# Substitutions in a minibinder against an HD domain-containing protein

The target was an HD domain-containing protein from unclassified Caudoviricetes.

Target sequence: MQEQLTIAVPLAIEYHGEQKYGDSDLPYIYHLNCVDQLIISAYAPKDRGHGEPYSKEPGDEIDNLRAIAFLHDILEDTTCTVFDLIDAGLSDDVINAVIAITKKGDSYEDYLRIVMSNPLALKVKTADTATNLAHSIFDKNEHRIEKYSRQLDILKGFEQL

Starting binder: MSKELQEALEEMGALAKKIANDDDEEISDEDMAELHQLKDEALKATVNNGPDYVIAEMLFDVFISMIKTIKEFKKQ

Backbone model:
Amino acid sequence: MQEQLTIAVPLAIEYHGEQKYGDSDLPYIYHLNCVDQLIISAYAPKDRGHGEPYSKEPGDEIDNLRAIAFLHDILEDTTCTVFDLIDAGLSDDVINAVIAITKKGDSYEDYLRIVMSNPLALKVKTADTATNLAHSIFDKNEHRIEKYSRQLDILKGFEQL
Amino acid sequence: MSKELQEALEEMGALAKKIANDDDEEISDEDMAELHQLKDEALKATVNNGPDYVIAEMLFDVFISMIKTIKEFKKQ
């Protein structure tokens, strides 16, 4: 199995193209990189030496989480399809998590149930929500701060159960 | 999120934005120390290991990530 992150990053760059993050001039890959860095901080093995790779072998949890972080909006925002992900060599674990994050439920509650059913999706969605909360604080957008703070509390509560 | 925590995080965010937009390619030791001081103040506004404590730790890491990523994009 090839390292999932190595497959994911080029796909994210290709498909997101010149997409910008929100109302900013920052490229969308900026947002994806922020989510990835939070994944590393939260879930990378603590016993690694300085400068060593975060992943110890292809398809381990951190490799999958990082790949999902880069791909989490690719089905929603781009022309990329599930078949493109399969053809690129991504594993079922990565692809299923991206689908779970992308699933448009009938309600936010239904969407959360889908995300909660996939532990990898839950971890990445939590990181994505925390990243959005941080930007809302940057912008002093009180409505978005309240929204994402509430969503983050819900997601963290599920991780603890 | 308590109002005290939100105010602390807004102060941290304002500093992070200032650092991200300065001319330095890296976060200086002085700036990092100030960010850590604000992190400690934010954590004191929370119940140890409660939901807000976890949020504060996560957001500090996000702010650091945001600074580093913005500086990296400026190099290019």

All structures and changes in binding described here were predicted by computation, not measured.

(1) F63I replaced a phenylalanine in binder helix 3 that lay against target A134, I137 and F138. In predicted binding, the parent (the best design so far) held a large advantage. The variant could not be placed reliably on the target, suggesting that branched isoleucine was a poor match for a patch that accommodated a flat ring.

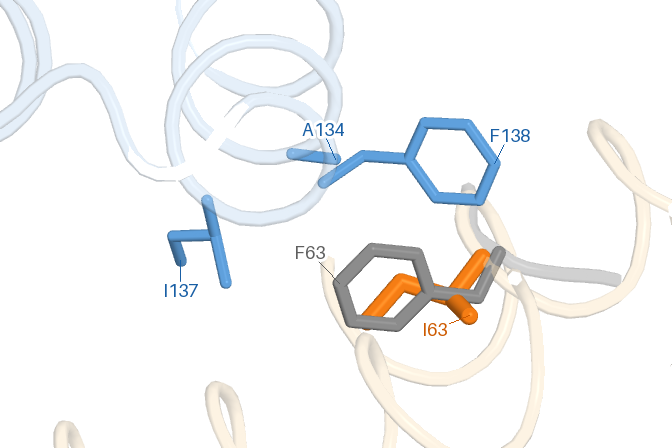
F63I beside target A134, I137 and F138, with the old side chain gray, the new one orange and target residues blue. Throughout, dashed lines are the polar contacts of just the one model drawn; the description keeps to bonds found in a majority of the models.

(2) L59K and I70V changed helix 3, where L59 touched target A130, L133 and A134, and I70 touched target Y30. Predicted binding deteriorated sharply, and no dependable bound arrangement emerged. Burying a charged lysine among nonpolar residues was a plausible cause, although L59K was not tested alone.

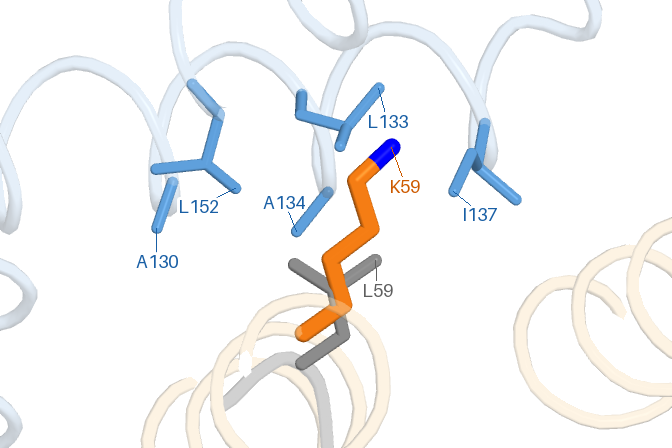
L59K, laid onto the parent's pose, with target A130, L133, A134, I137 and L152.

(3) I70V alone shortened the side chain resting on target Y30. It was informative because it impaired predicted binding, though less than the preceding pair did. Valine only grazed Y30, and a new contact between binder M1 and target L133 apparently did not compensate for the shorter reach.

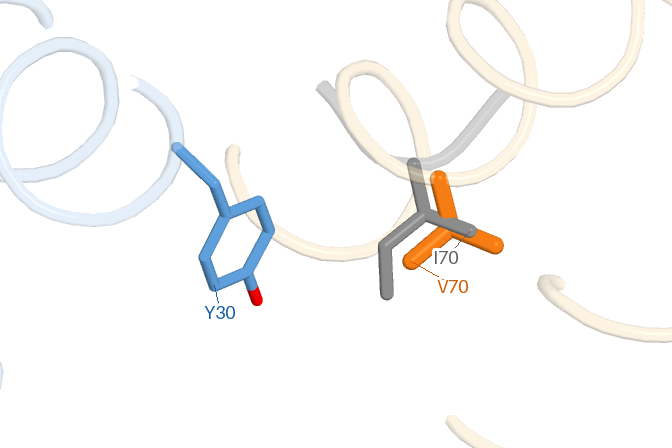
I70V beside target Y30.

(4) D61H, F63L and F73Y altered helix 3. D61 had hydrogen-bonded to target S41, F63 had met target A134, I137 and F138, and F73 had met target P27, I29 and Y30. The predicted advantage went heavily to the parent. No trustworthy complex was obtained; loss of the F63 ring was a likely contributor, given variant 1, but the three effects could not be separated.

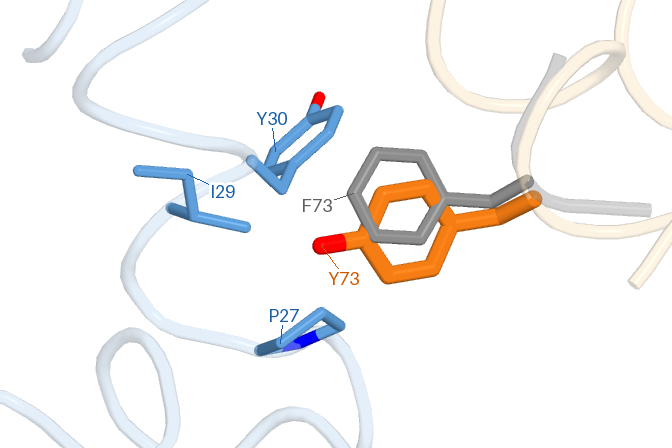
F73Y, laid onto the parent's pose, with target P27, I29 and Y30.

(5) V54I, F63L and S65D replaced helix 3 residues that contacted, respectively, target K156, the target's A134/I137/F138 patch and target Q37. Modelled binding fell steeply, and the binder had no well-defined placement. Removal of the ring was again suspect, and aspartate may have added the cost of partly burying a charge.

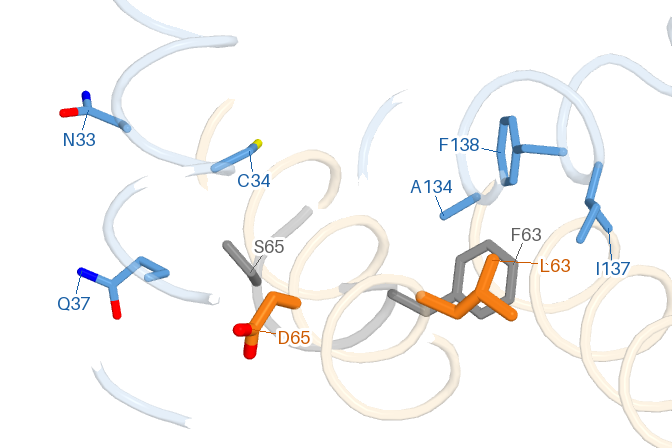
F63L and S65D with target N33, C34, Q37, A134, I137 and F138.

(6) F63S put a small polar residue in place of the ring lying on target A134, I137 and F138. It was notable for weakening predicted binding less severely than F63I. Serine only brushed target F138, and binder M66 lost target H135. However, binder K17 gained a hydrogen bond to the target F138 backbone and a salt bridge to target D139, while binder M58 reached target A130. These gains may have cushioned the loss; hydrophobicity alone evidently did not explain this position.

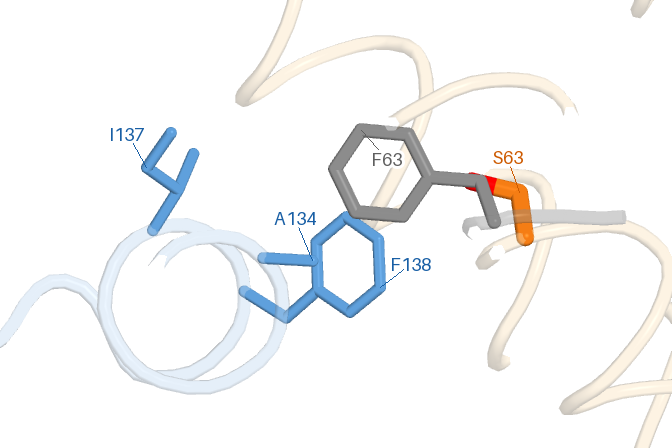
F63S with target A134, I137 and F138.

(7) L59M and F73Y changed the leucine on target A130, L133 and A134 and the phenylalanine on target P27, I29 and Y30. The variant had the advantage in predicted binding and became the parent. M59 kept the same partners, while Y73 lay on target L26 and P27. Binder M1 gained target S149 and a backbone hydrogen bond to target D153, and binder M58 gained target T126. Binder Q6 and L9 lost target E142 and I137, respectively. Flexible methionine may have fitted the nonpolar patch better, or tyrosine may have suited the target loop, but neither was isolated.

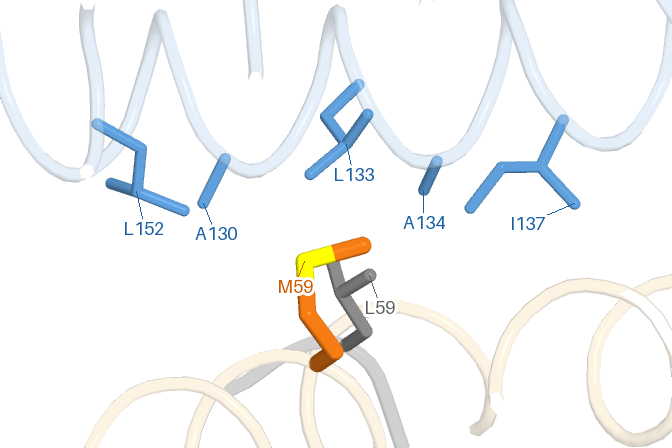
L59M with target A130, L133, A134, I137 and L152.

(8) E10Y, M66T and Y73G spanned two helices. E10, in helix 1, had skimmed target I137 and I145; in helix 3, M66 had contacted target A134, H135 and F138, and Y73 target L26 and P27. Predicted binding deteriorated greatly, with no reliable complex. Threonine and glycine probably removed useful packing, and both favor helices less than the residues they replaced.

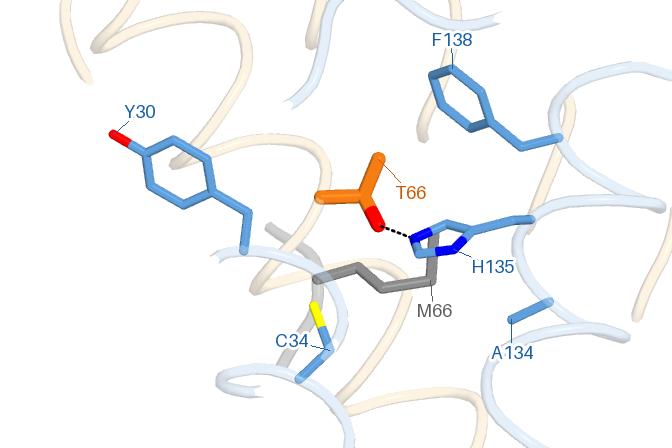
M66T with target Y30, C34, A134, H135 and F138.

(9) E10Q, I55R and S65A were combined. I55, in helix 3, had rested on target L152 and D153, whereas E10 only lightly touched target I137 and I145, and S65 target C34 and Q37. The set was instructive because it greatly impaired predicted binding. R55 formed hydrogen bonds to target S149 and a salt bridge to target D153, A65 settled against Q37, and Q10 still skimmed I137. Binder M1 and V54, however, lost their packing against target S149 and K156. The new polar bonds may not have repaid the cost of desolvation and lost packing.

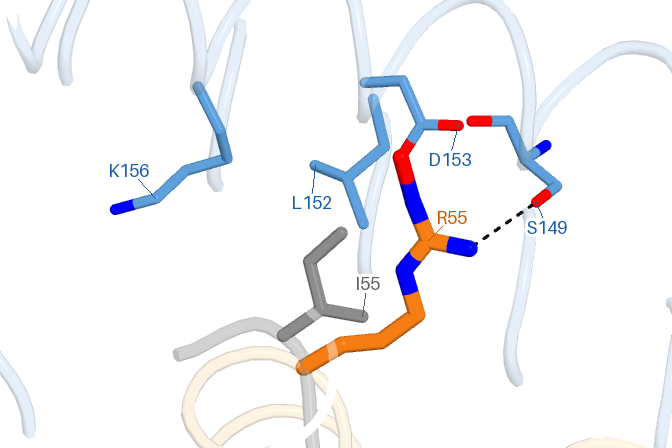
I55R with target S149, L152, D153 and K156.

(10) M58L replaced a helix 3 methionine that reached target L38, T126, A130 and K156. Predicted binding was a tie, and the parent was retained. Leucine kept L38 and A130, and binder S65 gained a hydrogen bond to the target C34 backbone. Either the retained nonpolar contacts sufficed or the new bond offset the losses.

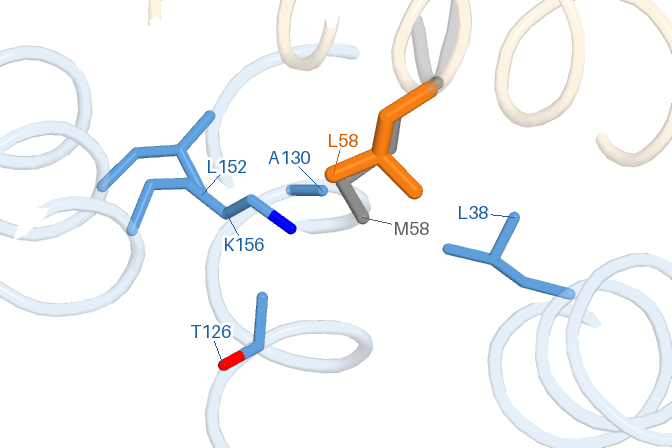
M58L with target L38, T126, A130, L152 and K156.

(11) A16V enlarged a helix 1 alanine that sat against target F138. Computed binding dropped sharply. The binder could not be positioned with confidence, possibly because branched valine crowded F138 or the binder's own helices.

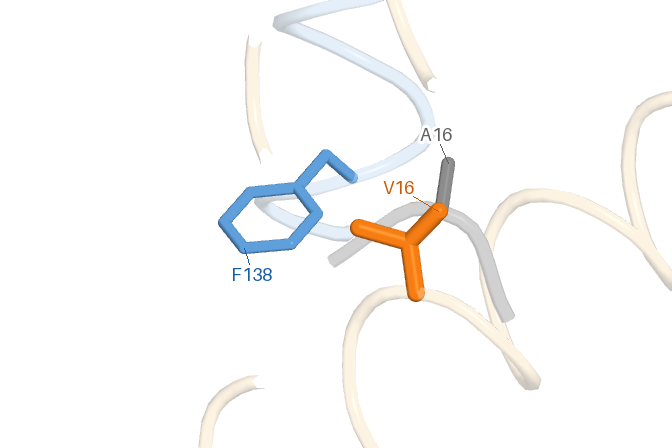
A16V beside target F138.

(12) A16I and S65L enlarged the alanine on target F138 and the serine in marginal contact with target C34 and Q37. The pair merited attention for a large loss of predicted binding. I16 still met F138, L65 packed against C34 and Q37, and binder D52 gained a salt bridge to target K156, but binder M1 lost target S149 and D153. Extra bulk may have shifted the binder, consistent with the crowding inferred for A16V.

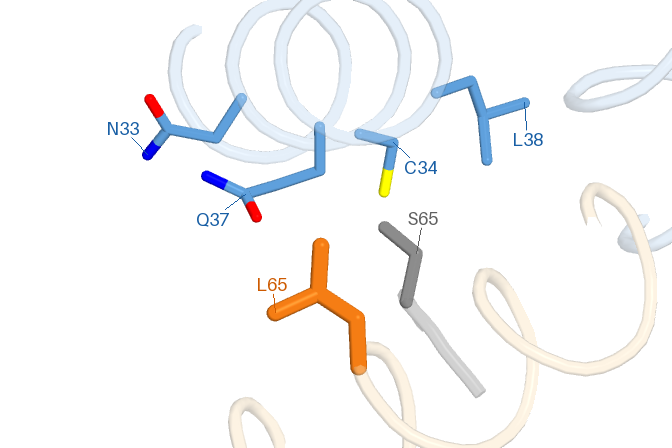
S65L with target N33, C34, Q37 and L38.

(13) T69Q replaced a helix 3 threonine lying on target Y30 and C34. Predicted binding favored the variant, which became the parent. Glutamine had the same partners, so the contacts did not explain the gain; its greater helix propensity may have helped.

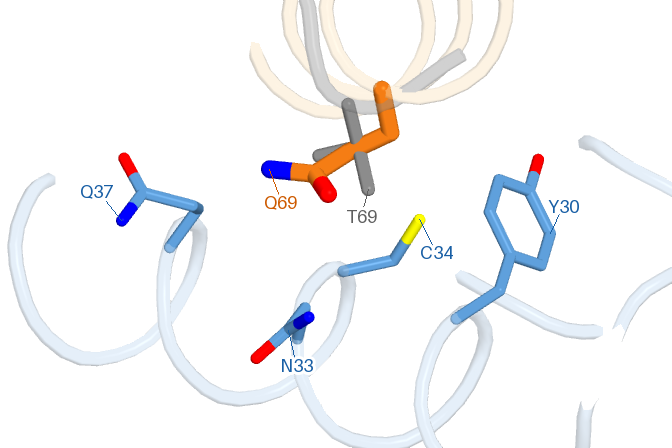
T69Q with target Y30, N33, C34 and Q37.

(14) V54S, D61L and V62A all lay in helix 3. V54 had touched target K156, D61 had hydrogen-bonded to target S41, and V62 had contacted target L38, A130, T131 and A134. Predicted binding improved, and all three were carried forward. S54 added a hydrogen bond to K156, L61 lay on target S41 and A42, and A62 kept only A130. Target F138 now packed against binder A20 rather than A16 and F63, and binder P51 reached target G157. The new bond, the removal of a charge or a closer seating of the helix could each have contributed.

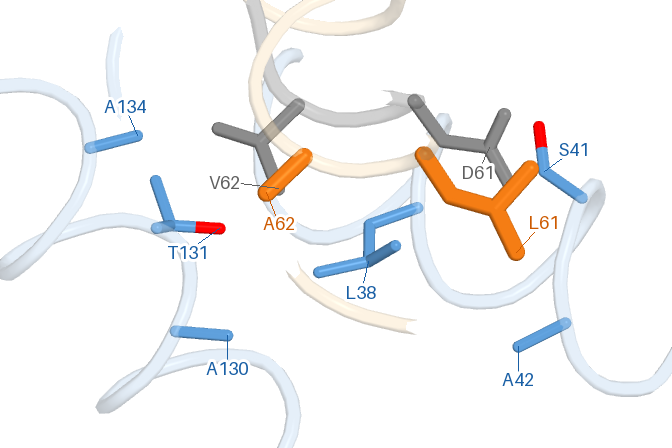
V62A and D61L with target L38, S41, A42, A130, T131 and A134.

(15) A20L, F63Q and Y73L replaced the binder residues on target F138, on target A134 and I137, and on target L26 and P27, respectively. The combination was of interest because it severely impaired modelled binding. L20 kept F138 and L73 met target P27 and Y30, but Q63 scarcely reached its patch, and binder M1 and P51 lost contacts. Loss of the F63 ring fitted the earlier pattern, although the other substitutions may have shared responsibility.

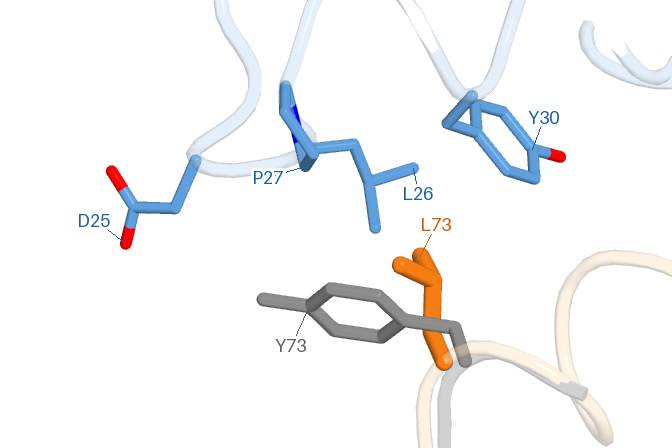
Y73L with target D25, L26, P27 and Y30.

(16) F60H changed a helix 3 residue with no persistent target contact. Variant and parent tied in predicted binding, and the parent was kept. Histidine made no lasting contact either, which probably explained the tolerance.

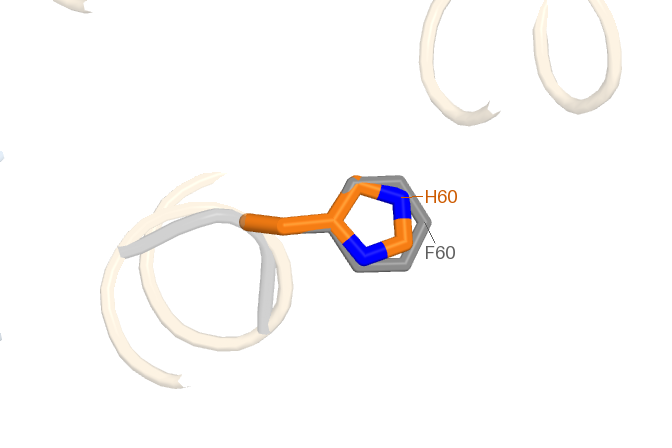
F60H, with no target residue near enough to be drawn.

The best design was variant 14, carrying V54S, L59M, D61L, V62A, T69Q and F73Y. It was predicted to bind far better than the starting binder, and its interface was modelled with confidence.

Final binder: MSKELQEALEEMGALAKKIANDDDEEISDEDMAELHQLKDEALKATVNNGPDYSIAEMMFLAFISMIKQIKEYKKQ

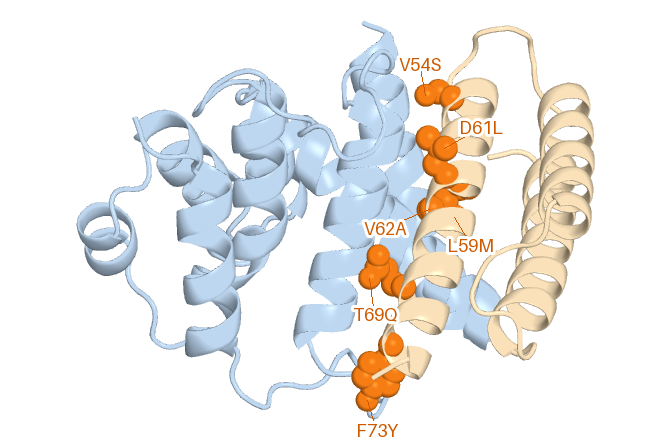
The final complex, with the target pale blue, the binder pale orange and side chains that differ from the start as orange spheres.

Overall, the predictions favored a largely nonpolar face on binder helix 3. At its center, methionine or leucine at 58 met target L38 and A130, methionine at 59 met target A130, L133 and A134, and phenylalanine at 63 met target A134 and I137. Binder M66 covered target H135 and F138, and isoleucine at 70 reached target Y30 better than valine. Glutamine was preferred to threonine at 69. Serine at 54, leucine at 61, alanine at 62 and tyrosine at 73 were favored, like methionine at 59, only as parts of combinations.

The predictions argued against replacing binder F63 with any residue tried, or putting a larger branched residue at 16. With less certainty, because other substitutions accompanied them, they also disfavored charges at binder 55, 59 and 65, bulk at 65, and shortened side chains at 66 and 73.